Side-chain changes in a minibinder against a bacterial N-acetyltransferase domain-containing protein

The binder covered a stretch of strands on a bacterial N-acetyltransferase domain-containing protein, along with neighbouring loops and helical turns. This surface mixed aromatic and aliphatic side chains with acidic and basic ones.

Target sequence: MALTIRAADAADLPGLRALFLATRRETYPWLAPDSLREADLDAQTEGERLWVALGAGDELAGFVSLWQPDGFIHHLYVGRDWRRQGVARALLRALPGWPATRYRLKCLRRNAAALAFYQACGFVEMGAGTGEDGDYLLLESRGDLPLGAEA

Starting binder, 63 residues: MTAEEAELLARALALVRRFSKAFKGARPYEFRFEGDSVNLYVEDARGDTHVLRVRADDVAPRR

A model of the two together, with the target as the first chain:
């Protein structure tokens, strides 16, 4: 029933790789299926700190990855069956010093659900850009909001 | 350039530094002011151009 949030360890890697791949395929459906690989997790999180959210039966519900020098949240992914249950918010609240410590992220403009979630969690727009994956917003946390932030 | 334009450019450059993971390997090479905004043009190691826009009413980064 309740979520467990803890730092990732090596035993978590197979599940993390699977979740990462599944989520990226969902997020980038225009990319060729075989251009995305489970091992991409390792490269994409090199040097980053990871936390996992575990649900009933220690099932992996989601994870967050942090590039600590910038306070940059690189990945915040929630498994399809775990969405809208507060998993993403619980992961953010586990970050060191949240909400007093400011965290930063990039969110694609077309990802309206993620953008609404971050805004509900107290992230504000610092600027906008256009890059290889399309238009994005640069967001920075400015506090914690009490309720409603689910992803 | 005006003092307001200089401040806006400085904010855009600060975003590149503060979001360094998002801009890893990218280098600013040009900027242009448009109305109340600045466009900062950055080129990554693959030669792809990223355009960062900062509007006067965006939240300014802390030092």
């Amino acid at each position: 029933m309740a979520l467990t949030i803890r730092a990732a360890d090596a035993a978590d890697l197979p599940g993390l790789r699977a979740l990462f791949l599944a989520t990226r395929r969902e997020t980038y459906p225009w990319l060729a299926p075989d251009s995305l690989r489970e091992a991409d997790l390792d490269a994409q999180t090199e040097g980053e700190r990871l936390w996992v959210a575990l649900g009933a039966g220690d099932e992996l519900a989601g994870f967050v990855s942090l590039w600590q020098p910038d306070g940059f949240i690189h990945h915040l992914y929630v498994g399809r069956d775990w969405r809208r249950q507060g998993v993403a918010r619980a992961l953010l609240r586990a970050l060191p010093g949240w909400p007093a410590t400011r965290y930063r992220l990039k969110c694609l403009r077309r990802n309206a659900a993620a953008l609404a979630f971050y805004q509900a969690c107290g992230f504000v727009e610092m600027g906008a850009g256009t890059g290889e994956d399309g238009d994005y917003l640069l967001l920075e946390s400015r506090g914690d909001l009490p309720l409603g932030a689910e992803a | 350039m005006t003092a307001e334009e200089a401040e806006l450019l400085a904010r855009a450059l600060a975003l590149v530094r503060r979001f360094s993971k998002a801009f890893k390997g990218a280098r600013p090479y040009e900027f242009r002011f448009e109305g109340d905004s600045v466009n900062l043009y950055v080129e990554d190691a693959r030669g792809d151009t990223h355009v960062l826009r900062v509007r006067a009413d965006d939240v300014a980064p802390r030092r």

Nothing was measured experimentally; all structures and binding effects were computed.

In the starting design, the binder's first helix laid L15, F19, A22 and F23 against a patch that included target F72, M126 and L138, while its K21 paired with target E48. Its third strand made backbone hydrogen bonds to target A128 and T130, and its C-terminal tail lay along target V124 to M126. At each step, a script made changes to the incumbent, the best design so far.

1. The F19V, F23Y variant was predicted to bind far more weakly than the starting design, which remained the incumbent. Binder F19 had rested against target F72, R104, L105, L138 and L139, and binder F23 against target L138. The variant could not be placed reliably. Valine may have been too small for the patch, although the added hydroxyl at 23 could also have contributed.

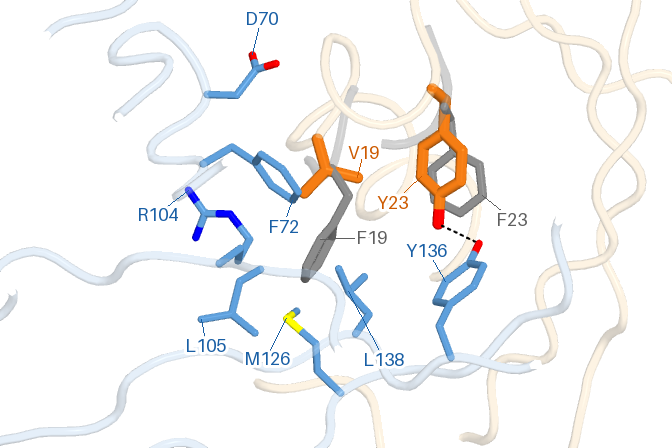
F19V and F23Y near target F72, R104 and L138, with old side chains gray, new ones orange and target residues blue. In every panel, a dashed line is a polar contact in that particular model; only those that persist from model to model count as bonds in the text.

2. The next entry, F19D with A22F, was a predicted regression from the incumbent. In a shifted pose, binder D19 only grazed target W67 and D70, while binder F22 met target W67, F72 and H74. The new ring apparently did not make up for putting a charge in place of a well-packed aromatic group.

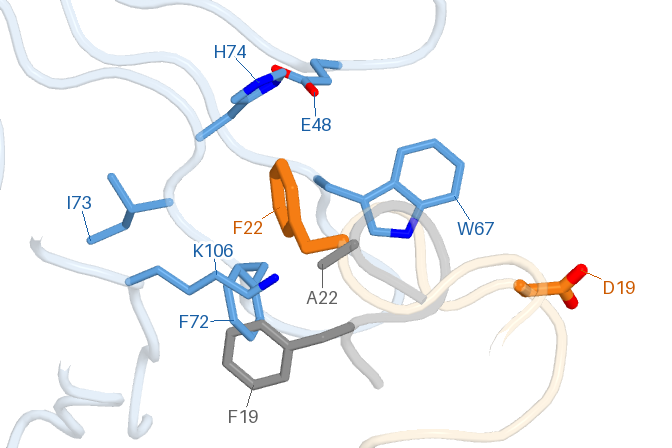
F19D and A22F near target W67, F72 and H74, with the old binder laid onto the new pose.

3. In the presence of F19W, K21R and Q62R reversed, that is R62Q, predicted binding was enhanced, and all three changes were carried forward. Binder W19 extended its packing to target M126 and E140 and formed a hydrogen bond to the target L105 backbone, which a phenyl ring cannot do. Binder R21 kept the salt bridge to target E48 and reached the target E46 backbone. Binder Q62 lay against target R102, removing a pairing of like charges. Any of these could have helped.

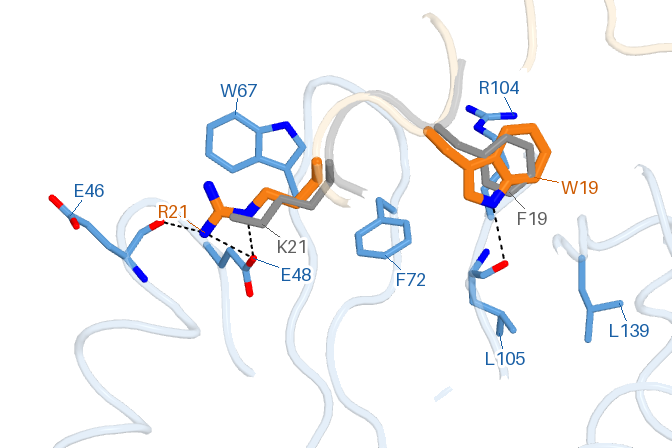
F19W and K21R near target E46, E48, F72 and L105.

4. With R21L, R53S and A60W, the modelled hold on the target loosened greatly relative to the new incumbent, and no dependable pose emerged. Leucine could not reproduce the salt bridge from binder R21 to target E48. Binder R53 and A60 had bonded through their backbones, so the effect of replacing them was less clear.

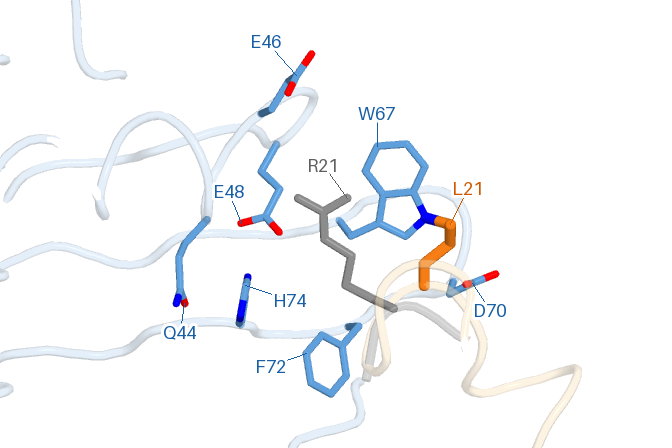
R21L near target E46, E48, W67 and F72.

5. When R18Y, W19M and Q62D were made, computed binding was much poorer. Binder Y18 gained hydrogen bonds to target R104 and E140, and binder D62 a salt bridge to target R102. Binder M19, however, lost the hydrogen bond to target L105 and the packing on M126 and E140, which may have outweighed those polar gains.

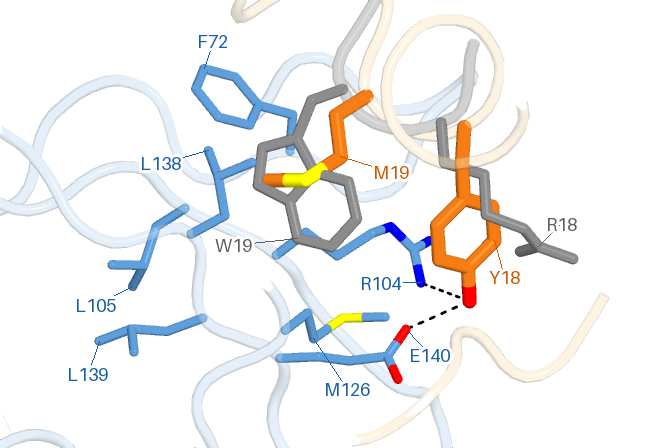
W19M and R18Y near target R104, L105 and E140.

6. Carrying R46K, P61R and Q62L, the binder formed a far weaker predicted interaction than the incumbent. Binder K46 lost arginine's salt bridge to target E132, binder R61 scarcely reached target R102, and binder L62 found no lasting partner. The tail also lost its packing on target V124 and M126, perhaps because proline had helped to shape it.

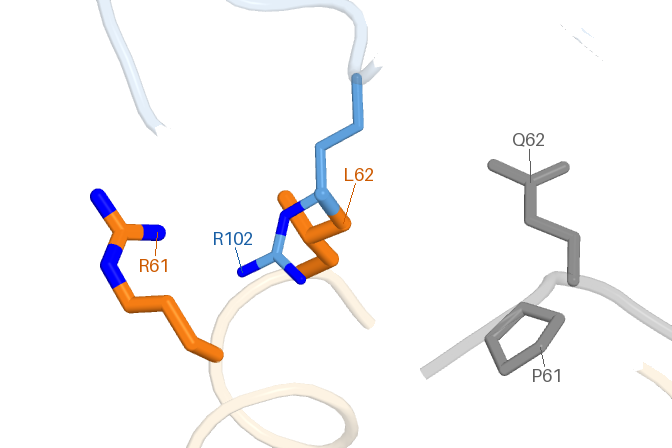
Q62L and P61R near target R102, with the old binder laid onto the new pose.

7. The R18S, A60G, Q62F variant was expected to bind much more weakly. Binder F62 found a broad new site that included target L115, F123 and L137, but binder G60 lost the backbone bond to target R142, and binder V59 left target V124. Extra packing at the tail's end apparently did not offset losses elsewhere.

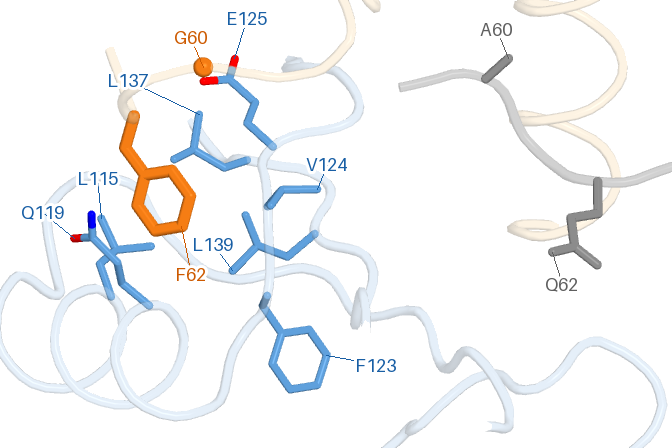
Q62F and A60G near target L115, F123 and L137, with the old binder laid onto the new pose.

8. The combination of W19F, R21V and L52F was a large computed regression, with no trustworthy pose. Phenylalanine at 19 had been compatible with the starting interface, so suspicion also fell on valine, which could not pair with target E48, and on the larger ring where binder L52 had touched target Y136.

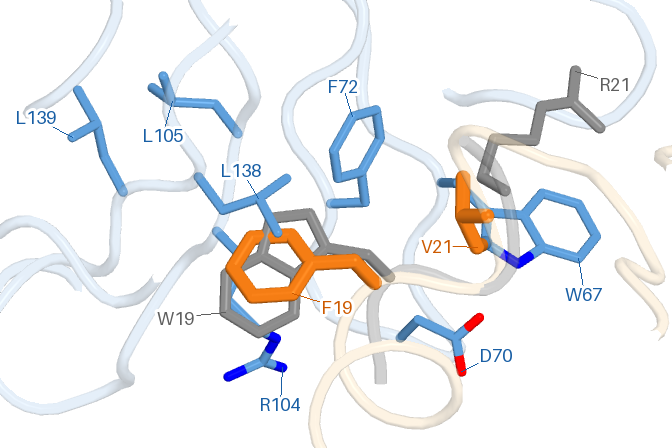
W19F and R21V near target W67, F72 and L105.

9. In the presence of V59S and A60Q, predicted binding was sharply diminished and the binder's position became uncertain. Binder V59 had covered target V124 and M126, a nonpolar surface that serine probably suited poorly. Glutamine also added bulk where the backbone of binder A60 had bonded to target R142.

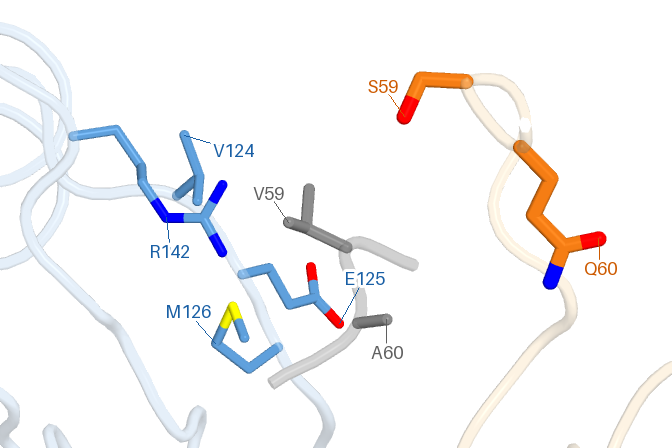
V59S and A60Q near target V124, M126 and R142, with the variant laid onto the earlier pose.

10. With R21P and F23I, the computed hold loosened markedly. Binder P21 still touched target W67 and F72 but lost the polar links to E46, E48 and D70, while binder I23 only brushed target Y136. Proline lacks a backbone NH and can distort a helix, which might explain why binder S20 also lost its backbone bond to target D70.

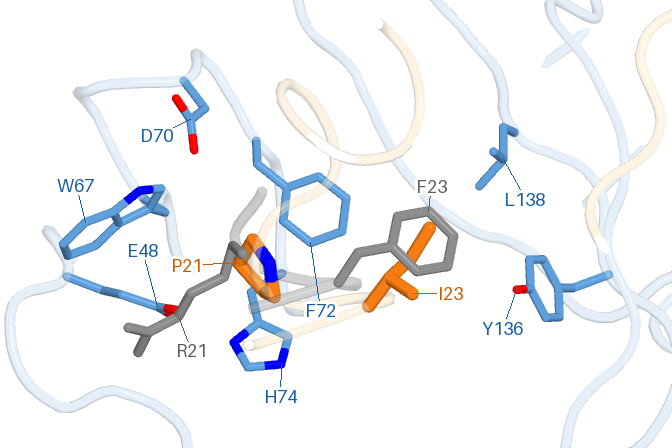
R21P and F23I near target E48, D70, Y136 and L138.

11. Once D58E and A60L were made, binding was predicted to be far poorer, and no reliable complex was obtained. Binder D58 had lain against target M126, close to the like charge of target E125. Glutamate kept that charge, and both changes enlarged the tail's side chains, so crowding was a possible cause.

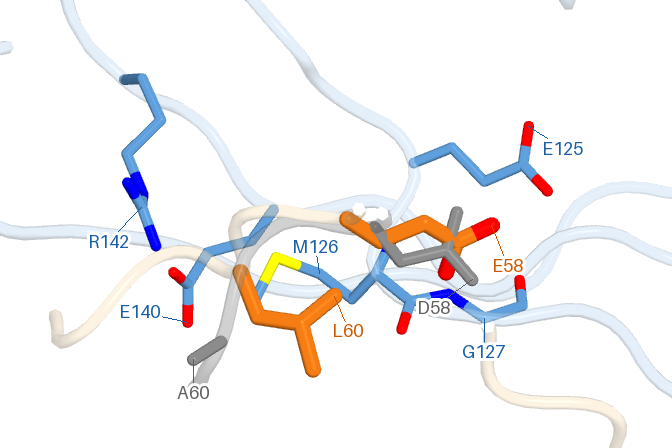
D58E and A60L near target E125, M126 and R142, with the variant laid onto the earlier pose.

12. Carrying D58S, V59F and Q62M, the binder formed a weaker modelled interaction than the incumbent. Binder F59 kept contact with target M126 and made a backbone bond to target E125, binder M62 moved to target Q119, and binder S58 made only glancing contact. Thinner packing at 58, or the lost hydrogen bond from binder H50 to target Y136, may have caused the decline.

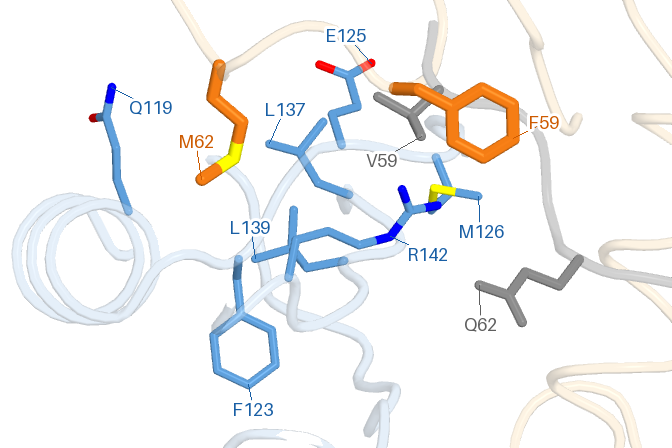
V59F and Q62M near target Q119, E125 and M126.

13. The S20E, F23Y, R46Q variant was predicted to bind far more weakly and had no well-defined placement. Binder S20 had hydrogen-bonded to target D70, which glutamate would probably repel, and glutamine at 46 removed the charge that had paired with target E132. As in step 1, the effect of F23Y could not be separated.

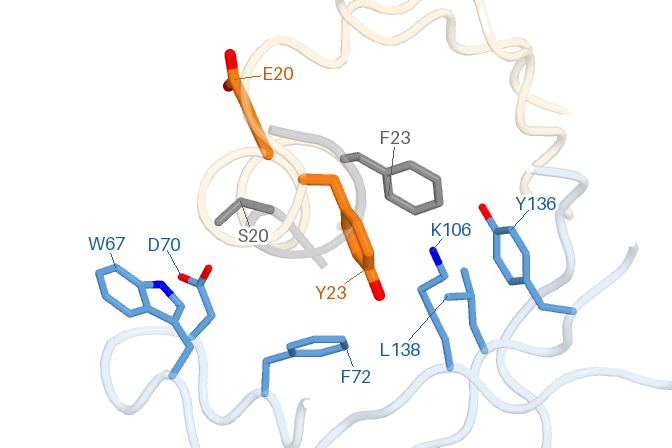
F23Y and S20E near target D70, Y136 and L138.

14. The pair A22G and R53V marked a steep predicted regression and left the pose unresolved. Glycine removed the methyl group that had touched target F72 and may have destabilized the helix. Binder R53 had paired with target A128 through its backbone, a contact that did not explain any cost of valine.

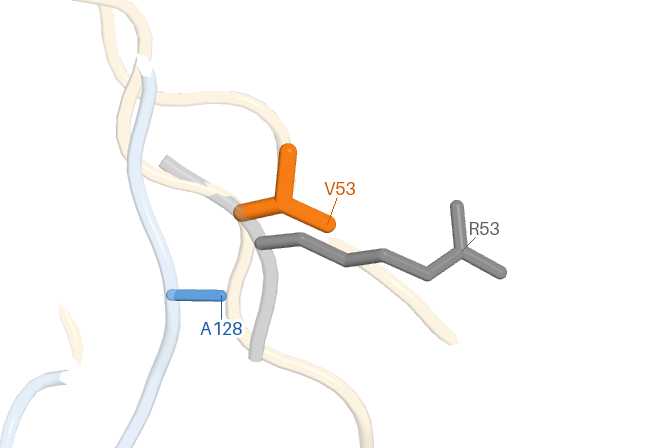
R53V near target A128.

15. In the presence of W19L, R21K and V59E, computed binding was greatly diminished. The pose shifted, and binder L19 touched only target D70 and R104. Binder K21 kept the salt bridge to target E48 but not the bond to target E46, and binder E59 traded nonpolar packing for a salt bridge with target R102. Lost hydrophobic contact was a plausible cause.

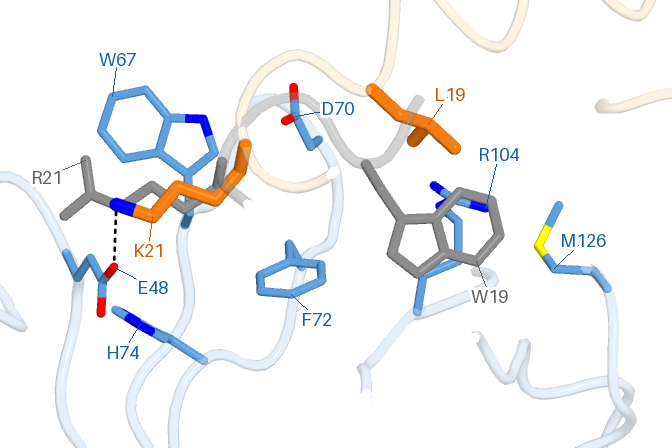
R21K and W19L near target E48, D70 and R104.

16. With R18E, W19Y and A22K, the predicted hold loosened severely, and the binder could not be positioned with confidence. Glutamate at 18 might have complemented target R104. However, tyrosine altered the ring that had reached target L105, and lysine put a long, charged chain where alanine had fitted against target F72.

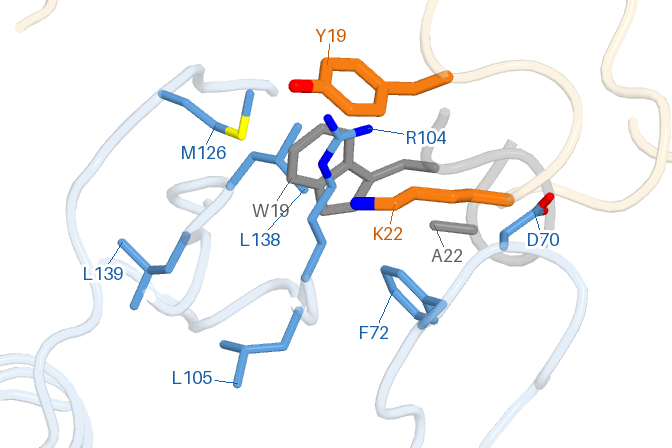
W19Y and A22K near target F72, R104 and L105.

17. When R21H and V51L were made, expected binding was poorer. Binder H21 still lay on target W67 and F72, but offered target E48 a hydrogen bond in place of a salt bridge and no longer bonded to target E46. Binder L51 kept the backbone pairing with target T130, which made histidine the likelier cause.

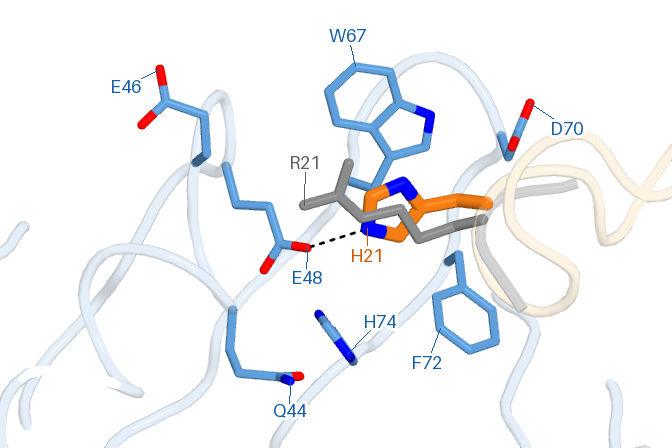
R21H near target E46, E48, W67 and F72.

18. Carrying V51A, L52G and V59F, the binder formed a much weaker computed interaction, with no settled pose. Binder F59 had been accommodated in step 12, which pointed toward the strand changes. Alanine and glycine favor strands less than the residues they replaced, and glycine removed the side chain that had met target Y136.

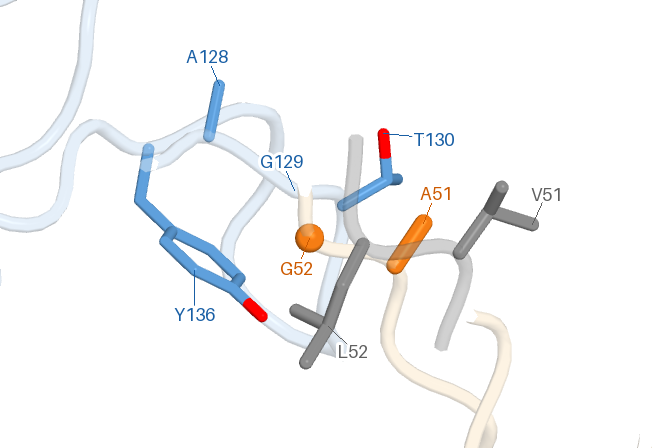
V51A and L52G near target A128, T130 and Y136.

19. The L15Y, R17E variant was predicted to bind more strongly than the incumbent and replaced it. Binder Y15 kept contact with target M126, left target L138, and both packed against and hydrogen-bonded to target E140. Binder E17 only grazed target D70, where arginine had made no lasting contact. The pose shifted: binder T49 paired with the target T130 backbone and binder R18 settled against target R104, while binder W19 lost target F72 and its bond to L105. Tyrosine offered the more direct explanation, but neither change was tested alone.

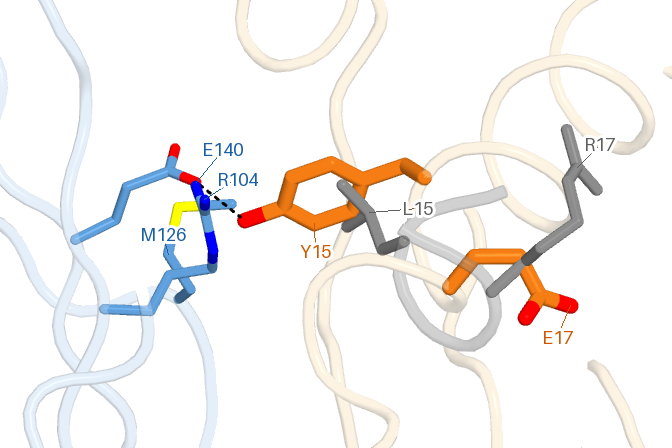
L15Y and R17E near target R104, M126 and E140, with the old binder laid onto the new pose.

The design from step 19 was the best overall. It carried L15Y, R17E, F19W, K21R and R62Q, had a confidently modelled interface, and was predicted to bind far better than the start.

Final binder: MTAEEAELLARALAYVERWSRAFKGARPYEFRFEGDSVNLYVEDARGDTHVLRVRADDVAPQR

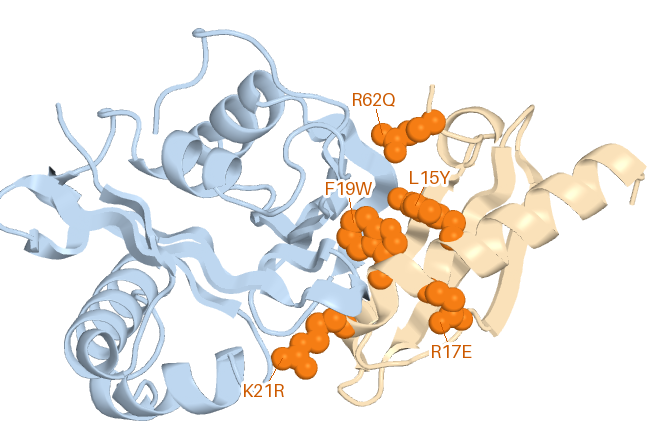
The whole final complex, with the target pale blue, the binder pale orange and side chains that differ from the start as orange spheres.

Because changes always came in groups, the preferences of single positions remained inferences. On the binder's helix, the predictions favored tryptophan at 19 against target R104, M126, L138 and L139, and tyrosine at 15 within reach of target E140. They favored arginine at 21, long enough to lie on target W67 and F72 while bonding to E48 and the E46 backbone. The best design also retained serine at 20 beside target D70, alanine at 22 against target F72, and phenylalanine at 23 against target L138.

Beyond the helix, the predictions favored an intact binder strand from 49 to 53, paired with the backbone of target M126, A128 and T130, with leucine at 52 for packing. In the final pose, binder R53 and D58 formed salt bridges with target E125 and R142, respectively. The combinations to avoid were those that put a smaller or charged residue at 19, a short or uncharged one at 21, an acid at 20, glycine in the helix or strand, or a polar residue at 59. New contacts in the tail did not rescue predicted binding when established packing was lost.